# Side-chain swaps in a nanobody against an A/B barrel protein

Our target was a stress-response A/B barrel domain-containing protein from Acidobacteriota, possibly just one domain of it. The site spanned a helix, a loop and a strand, and was rich in arginine.

Target sequence: MVAHIVLLKPRLDLSPDEREQFVAVFERAIRTIPEVRGVRIGIRVKHSAGYEGSMPDAADFLALVYFDDLDGLKRYLSHPAHDELGQLFGRYLSAALVYDFEVGGLDLLQNVLSRSITG

Starting nanobody, 122 residues: QVQLQESGGGLVQAGGSLRLSCAASGTIDDGTIMGWYRQAPGKERELVAGITYEGYARYADSVKGRFTISRDNAKNTVYLQMNSLKPEDTAVYYCAVYNVDDGVDPDEYAYWGQGTQVTVSS

Predicted structure:
Amino acid sequence: MVAHIVLLKPRLDLSPDEREQFVAVFERAIRTIPEVRGVRIGIRVKHSAGYEGSMPDAADFLALVYFDDLDGLKRYLSHPAHDELGQLFGRYLSAALVYDFEVGGLDLLQNVLSRSITG
Amino acid sequence: QVQLQESGGGLVQAGGSLRLSCAASGTIDDGTIMGWYRQAPGKERELVAGITYEGYARYADSVKGRFTISRDNAKNTVYLQMNSLKPEDTAVYYCAVYNVDDGVDPDEYAYWGQGTQVTVSS
């Protein structure tokens, strides 16, 4: 299973119409593209934990989008129903961080012992 | 709650065709994905095809060009037209219904049919 992890920060000056468009286009991409296996949306929570001061201020919202495999993610990203969402990311967000991970149970944690990411 | 009733399985010769149907009872909203999975003896269950409410379909690579999924939203029914059947298509075929809002792993939150046997003889 592959997780497409999106941390996003909308521009502060978006109009109500622009906000509605972003939400509608996002929901449509998720519901229309058959490769999507699941979605979770997050709203950032701050609670004065010590680690908060060292985190980049790049995210107000979280989208977690799940796929069977990397091919499913690639088809999602290139799907016509995703094209408009991609354009709105460029126009409506002041920041976005996007990472893709193979995800599973605790067994995957063993890969820290023997694997490195070439970067 | 959703209940699923599958039909259309059976025995067919290689090169033949079958059409599977799965009717969902209960309320199905427009966020619902309907699909077909299969499990051959000694193998894990795999996705065969899925279709969104708007009609966008996906297929496993092994069935592309041979199988066609469709749905009738008025009847809450999904169909799988299986053409050019091969012995390796032999499996129990399961109907599945899920909504991407309900979880992250459909195997844990989807509604499943009881399965219908498809056997393709050489």
């Amino acid at each position: 299973m592959v997780a497409h992890i999106v941390l996003l920060k909308p521009r502060l000056d978006l109009s109500p119409d622009e906000r509605e468009q972003f939400v509608a286009v996002f929901e449509r991409a998720i519901r229309t593209i058959p490769e999507v296996r699941g979605v979770r949306i997050g709203i950032r929570v701050k609670h004065s934990a010590g680690y908060e001061g060292s985190m980049p201020d790049a995210a107000d919202f979280l989208a977690l989008v799940y796929f069977d495999d990397l091919d499913g993610l690639k088809r999602y990203l290139s799907h016509p129903a995703h094209d408009e969402l991609g354009q709105l990311f460029g126009r409506y967000l002041s920041a976005a961080l996007v990472y893709d991970f193979e995800v599973g149970g605790l067994d995957l944690l063993q890969n820290v012992l023997s694997r490195s990411i070439t970067g | 709650q959703v209940q699923l009733q599958e039909s259309g399985g059976g025995l067919v010769q290689a090169g033949g065709s079958l059409r599977l149907s799965c009717a969902a009872s209960g309320t199905i909203d427009d966020g619902t994905i309907m699909g077909w999975y299969r499990q051959a003896p000694g193998k894990e269950r795999e996705l065969v095809a899925g279709i969104t409410y708007e009609g966008y379909a996906r297929y496993a690579d092994s069935v592309k060009g041979r199988f066609t999924i469709s749905r009738d939203n008025a009847k809450n029914t999904v169909y799988l037209q299986m053409n050019s059947l091969k012995p390796e298509d032999t499996a129990v075929y399961y109907c599945a219904v899920y909504n991407v809002d309900d979880g992250v792993d459909p195997d844990e939150y989807a509604y499943w049919g009881q399965g219908t046997q498809v056997t393709v003889s050489s």

Numbering runs sequentially along each chain rather than by an antibody scheme. The structures and binding outcomes alike came from computation, with nothing measured at the bench.

In the starting model, the nanobody's CDR2 covered the target's Thr32 and Pro34, while CDR3 lay along the strand from Arg37 to Arg40. Each mutant was built on the running best and compared with it.

## R58A and V104L

Together, R58A in CDR2 and V104L in CDR3 ranked lower. The binder's Arg58 had formed a salt bridge with the target's Asp68, and its Val104 had rested against the target's Tyr66. The mutant had no reliable pose, so we could not trace the damage to either swap. Both were dropped.

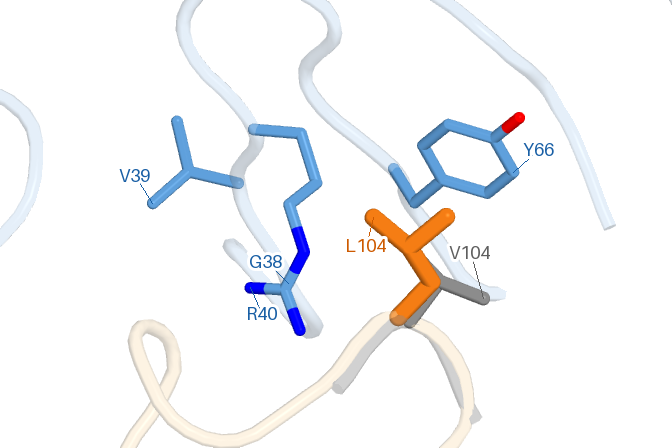
V104L near the target's Gly38, Val39, Arg40 and Tyr66, with the old side chain gray, the new one orange and target residues blue. The close-ups each come from a single predicted structure, whose polar contacts are dashed; the text follows the consensus of the predictions, so the two can differ.

## G31Y and Y109N

G31Y in CDR1, with Y109N in CDR3, was predicted to strengthen binding. The binder's Gly31 had only grazed the target's Arg31, whereas tyrosine packed against both Ile30 and Arg31. The binder's Asp30, Thr52 and Glu54 also engaged that arginine, Glu54 through a salt bridge. Meanwhile, Asn109 gave up the old hydrogen bond to the backbone of the target's Arg37. The added packing was a plausible explanation, but the swaps came as a pair, and both entered the running best.

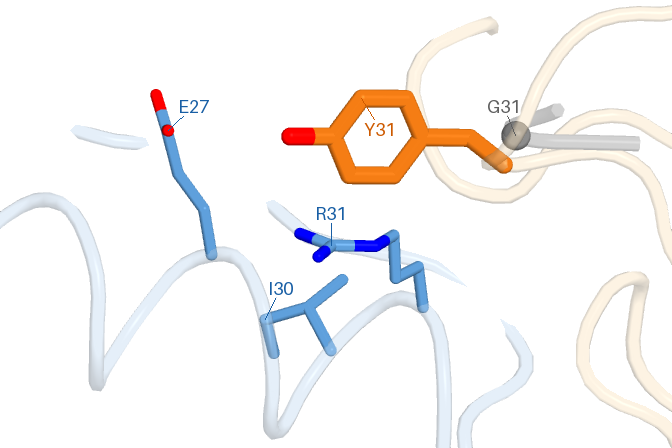
G31Y beside the target's Glu27, Ile30 and Arg31.

## D101L

The modelled interface improved with D101L in CDR3. In the running best, the aspartate had hydrogen-bonded to the target's Arg40 through its backbone, while leucine merely brushed Val39. These contacts did not explain the gain, although shedding an unpaired charge may have helped. Leu101 was carried forward.

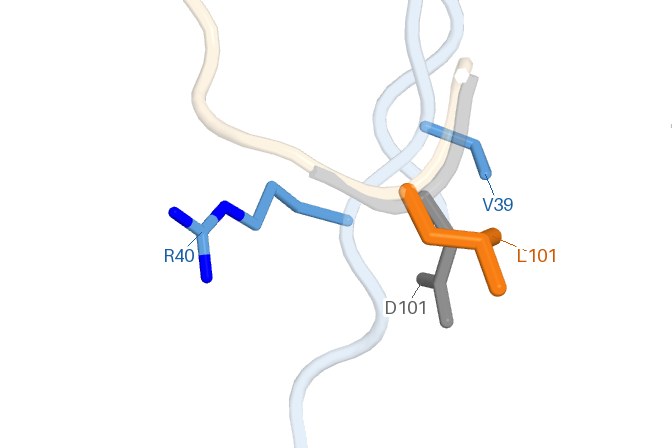
D101L next to the target's Val39 and Arg40.

## Y56P and R58A

The CDR2 pair Y56P and R58A was computed to be strongly unfavorable. The binder's Tyr56 had covered the target's Thr32, Pro34 and His79, but proline reached only Thr32. Ala58 still touched the target's Pro34 and Glu35, without arginine's salt bridge to Asp68 or hydrogen bond to the Pro34 backbone. Either loss could have mattered, and neither swap was kept.

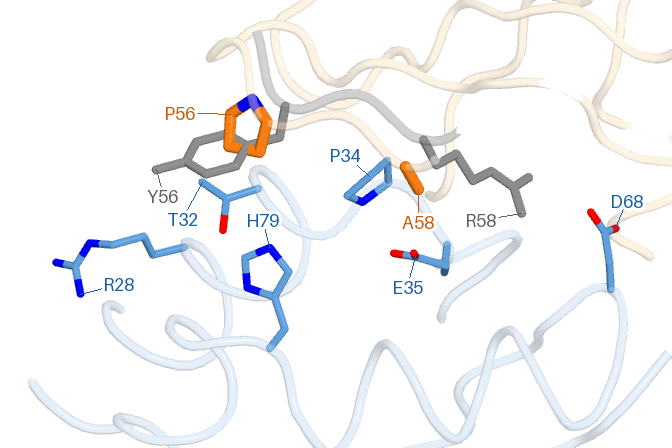
Y56P and R58A among the target's Thr32, Pro34, Glu35, Asp68 and His79.

## R58N

On its own, R58N was predicted to weaken binding, and it was discarded. Asparagine preserved the packing on the target's Pro34 and Glu35 but lost the Asp68 salt bridge and the hydrogen bond to the Pro34 backbone. This suggested that the position needed arginine's reach and charge.

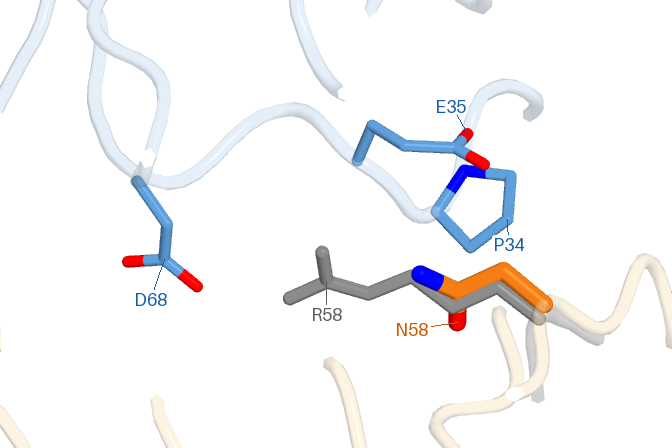
R58N facing the target's Pro34, Glu35 and Asp68.

## Y31R and N109R

With Y31R and N109R, the modelled interface deteriorated sharply. The binder's Tyr31 had lain against the target's Ile30 and Arg31, and its Asn109 had by now picked up a hydrogen bond to Arg37. The mutant could not be placed with confidence. Adding positive charge beside target arginines may have caused repulsion, though we could not separate the swaps. The running best stood.

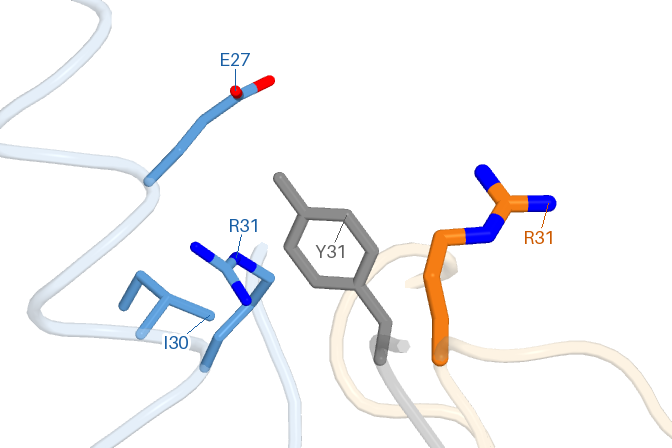
Y31R near the target's Glu27, Ile30 and Arg31.

## D30R

D30R in CDR1 ranked lower and was set aside. Like the aspartate, the new arginine packed on the target's Arg31, but it now brought like charges together. Repulsion was the natural reading.

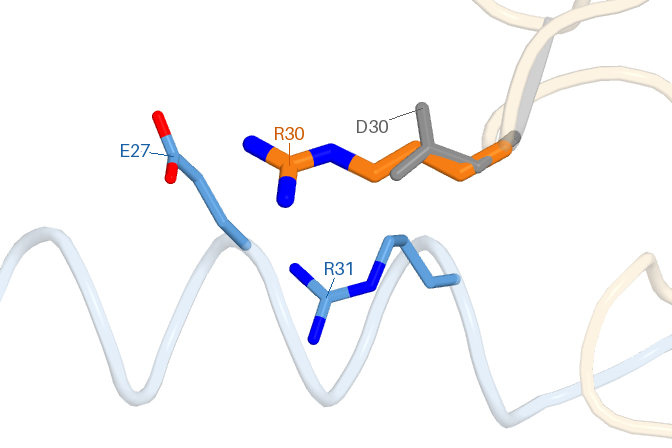
D30R alongside the target's Glu27 and Arg31.

## G103N

G103N in CDR3 left predicted binding about the same. Glycine had skimmed the target's Arg40, and asparagine skimmed Arg37 and Gly38 as well. Apparently there was room for a side chain but little for it to grip, so Gly103 stayed.

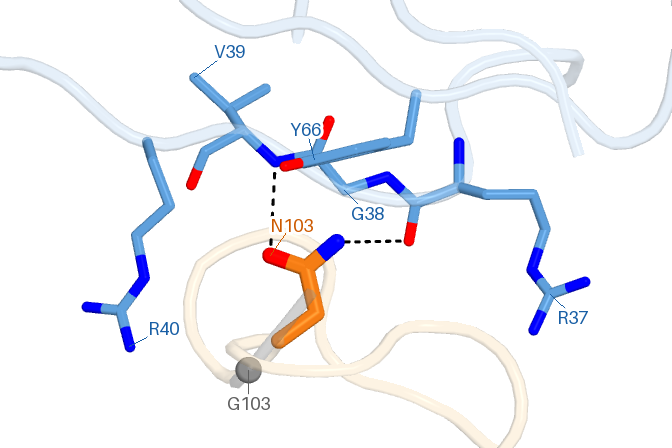
G103N near the target's Arg37, Gly38 and Arg40.

## V100L

V100L in CDR3 was computed to be unfavorable. Both residues packed on the target's Val36 and Arg37 and made a backbone-to-backbone hydrogen bond with Val39. Farther away, the binder's Glu54 lost its hydrogen bond to the target's Thr32, while its Thr52 gained one to the Arg31 backbone. The longer side chain may have shifted the fit, and we retained valine.

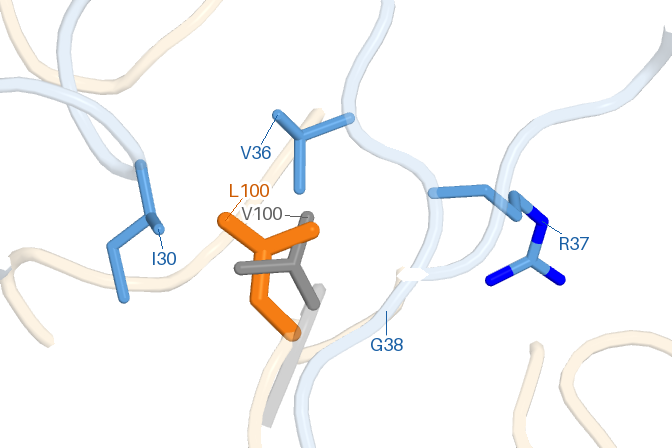
V100L against the target's Ile30, Val36, Arg37 and Gly38.

## G50A and Y98V

The mutant combining G50A in CDR2 and Y98V in CDR3 ranked lower. Alanine, like glycine, hardly reached the target's Pro34. Tyrosine had packed on the target's Arg37, which valine only brushed. Losing an aromatic ring beside an arginine could account for the result, but neither swap was tested alone, and neither was kept.

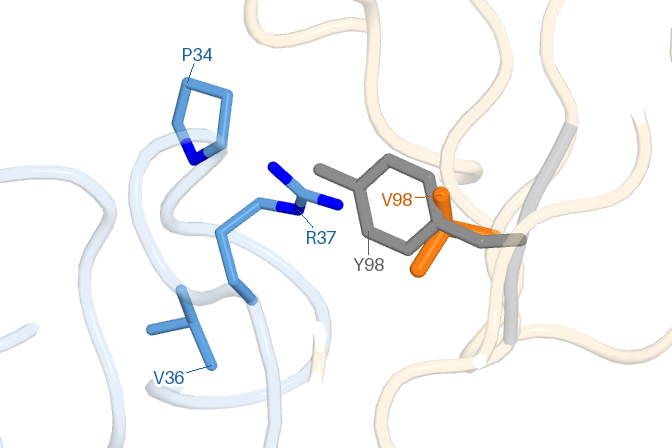
Y98V near the target's Pro34, Val36 and Arg37.

## R58W

R58W was predicted to weaken binding greatly, and it was rejected. No dependable pose emerged. Tryptophan could not supply the salt bridge to the target's Asp68, and its rigid bulk may also have fitted poorly beside Pro34 and Glu35.

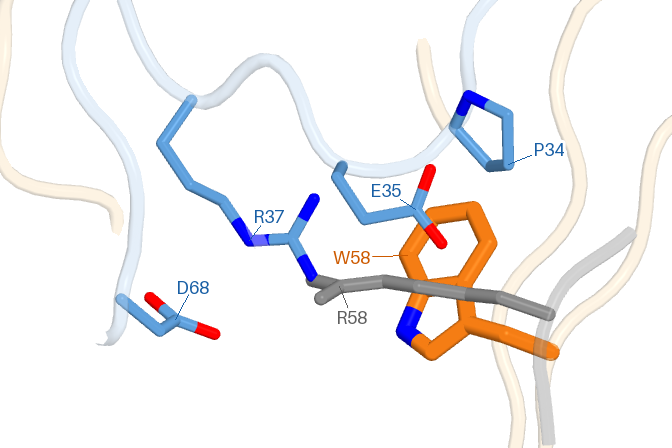
R58W near the target's Pro34, Glu35, Arg37 and Asp68.

## I33L and Y59G

I33L in CDR1 and Y59G in CDR2 together ranked about level with the running best. Leucine packed on the target's Pro34, where isoleucine had just grazed Val36. Glycine lost tyrosine's faint contact with the target's Arg75, and the binder's Lys64 no longer sat near that like charge. The effects may have been small or may have cancelled, and the pair was not adopted.

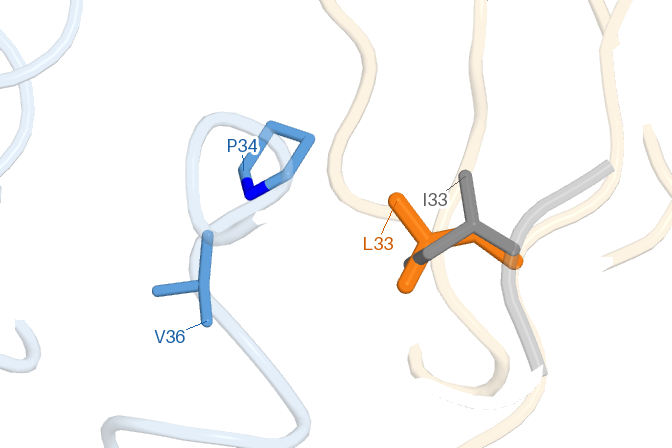
I33L beside the target's Pro34 and Val36.

## E54Y and Y56L

The modelled interface deteriorated badly under E54Y and Y56L in CDR2, and no trustworthy pose remained. The binder's Glu54 had paired with the target's Arg31 and hydrogen-bonded to Thr32, while its Tyr56 had spanned Thr32, Pro34 and His79. Removing both the charge and that broad ring probably cost too much, in unknown shares. Both original residues stayed.

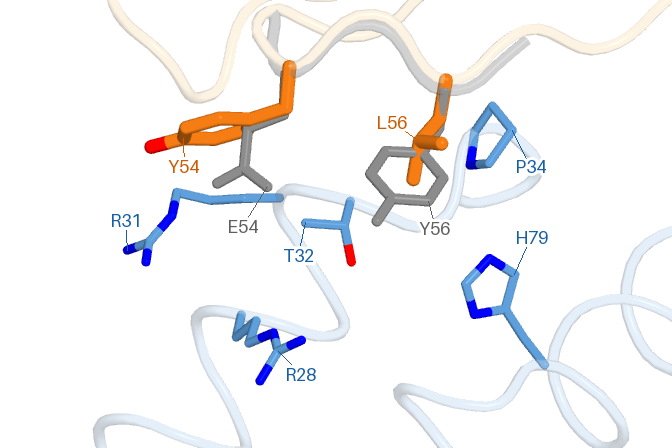
E54Y and Y56L among the target's Arg28, Arg31, Thr32, Pro34 and His79.

## Y31N

Y31N ranked lower and was dropped. Asparagine hydrogen-bonded to the target's Arg31 but gave up tyrosine's packing on Ile30 and Arg31. Other contacts shifted too, including the loss of the bond from the binder's Glu54 to the target's Thr32. This swap isolated position 31, and it suggested that a broad ring served better there than a small polar group.

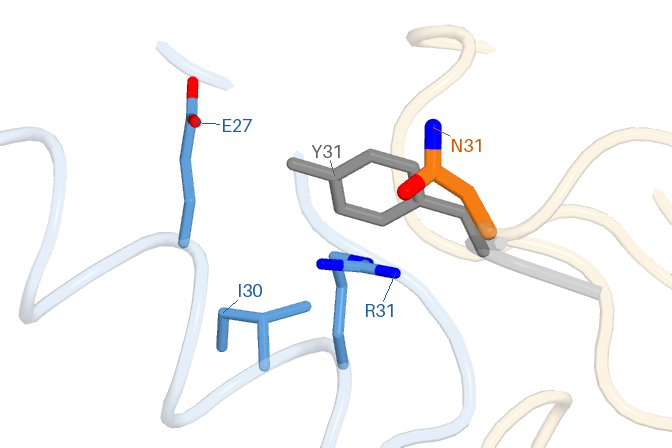
Y31N facing the target's Glu27, Ile30 and Arg31.

## P106L

P106L in CDR3 was computed to be favorable. Proline had packed on the target's Met1 and Arg37, with a backbone hydrogen bond to Arg37, and leucine kept only the Arg37 packing. However, the binder's Val104 now reached both target residues, and its Thr52 regained contact with Arg31. Releasing proline's backbone constraint may have let the loop settle differently. This mutant became the running best.

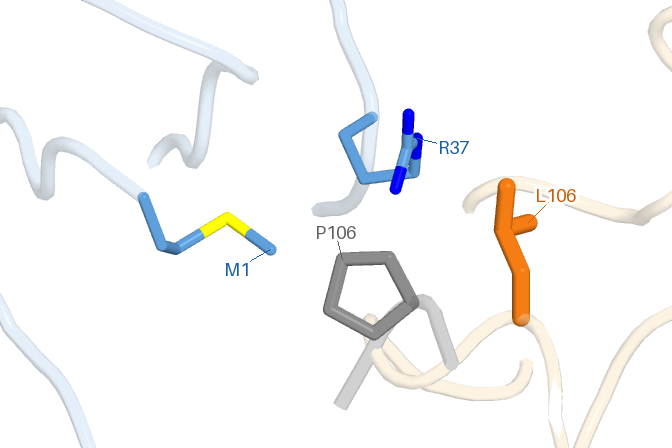
P106L beside the target's Met1 and Arg37.

## The final design

The overall best carried G31Y, D101L, P106L and Y109N. It ranked far higher than the start, although its predicted interface was only moderately confident.

Final sequence: QVQLQESGGGLVQAGGSLRLSCAASGTIDDYTIMGWYRQAPGKERELVAGITYEGYARYADSVKGRFTISRDNAKNTVYLQMNSLKPEDTAVYYCAVYNVLDGVDLDENAYWGQGTQVTVSS

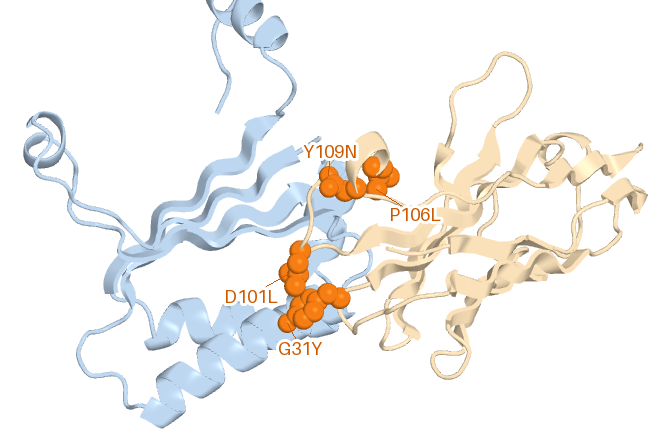
The whole final complex, with the target pale blue, the binder pale orange and the side chains that differ from the start as orange spheres.

## What this target wants from a binder

Around the target's Ile30 and Arg31, the predictions favored an aromatic ring at binder position 31, with acidic residues at 30 and 54 to pair with the arginine. Along the adjoining loop, they favored Arg58, long and positive enough to reach the target's Asp68. Tyr56 covered the target's Thr32, Pro34 and His79, though its importance, like that of Glu54, rested on paired swaps.

Along the target's strand, the preferred design used backbone hydrogen bonds from binder positions 100 to 102, with Tyr98, Val100, Val104 and Leu106 packed around the target's Arg37. The predictions favored compact valine at 100, and leucine over aspartate at 101 and over proline at 106.

They argued against placing positive charge beside the target's Arg31, shrinking the binder's Tyr31, lengthening its Val100 or replacing its Arg58. Overall, they favored meeting the target's arginines with both opposite charge and nonpolar packing, while keeping a positive partner for its Asp68.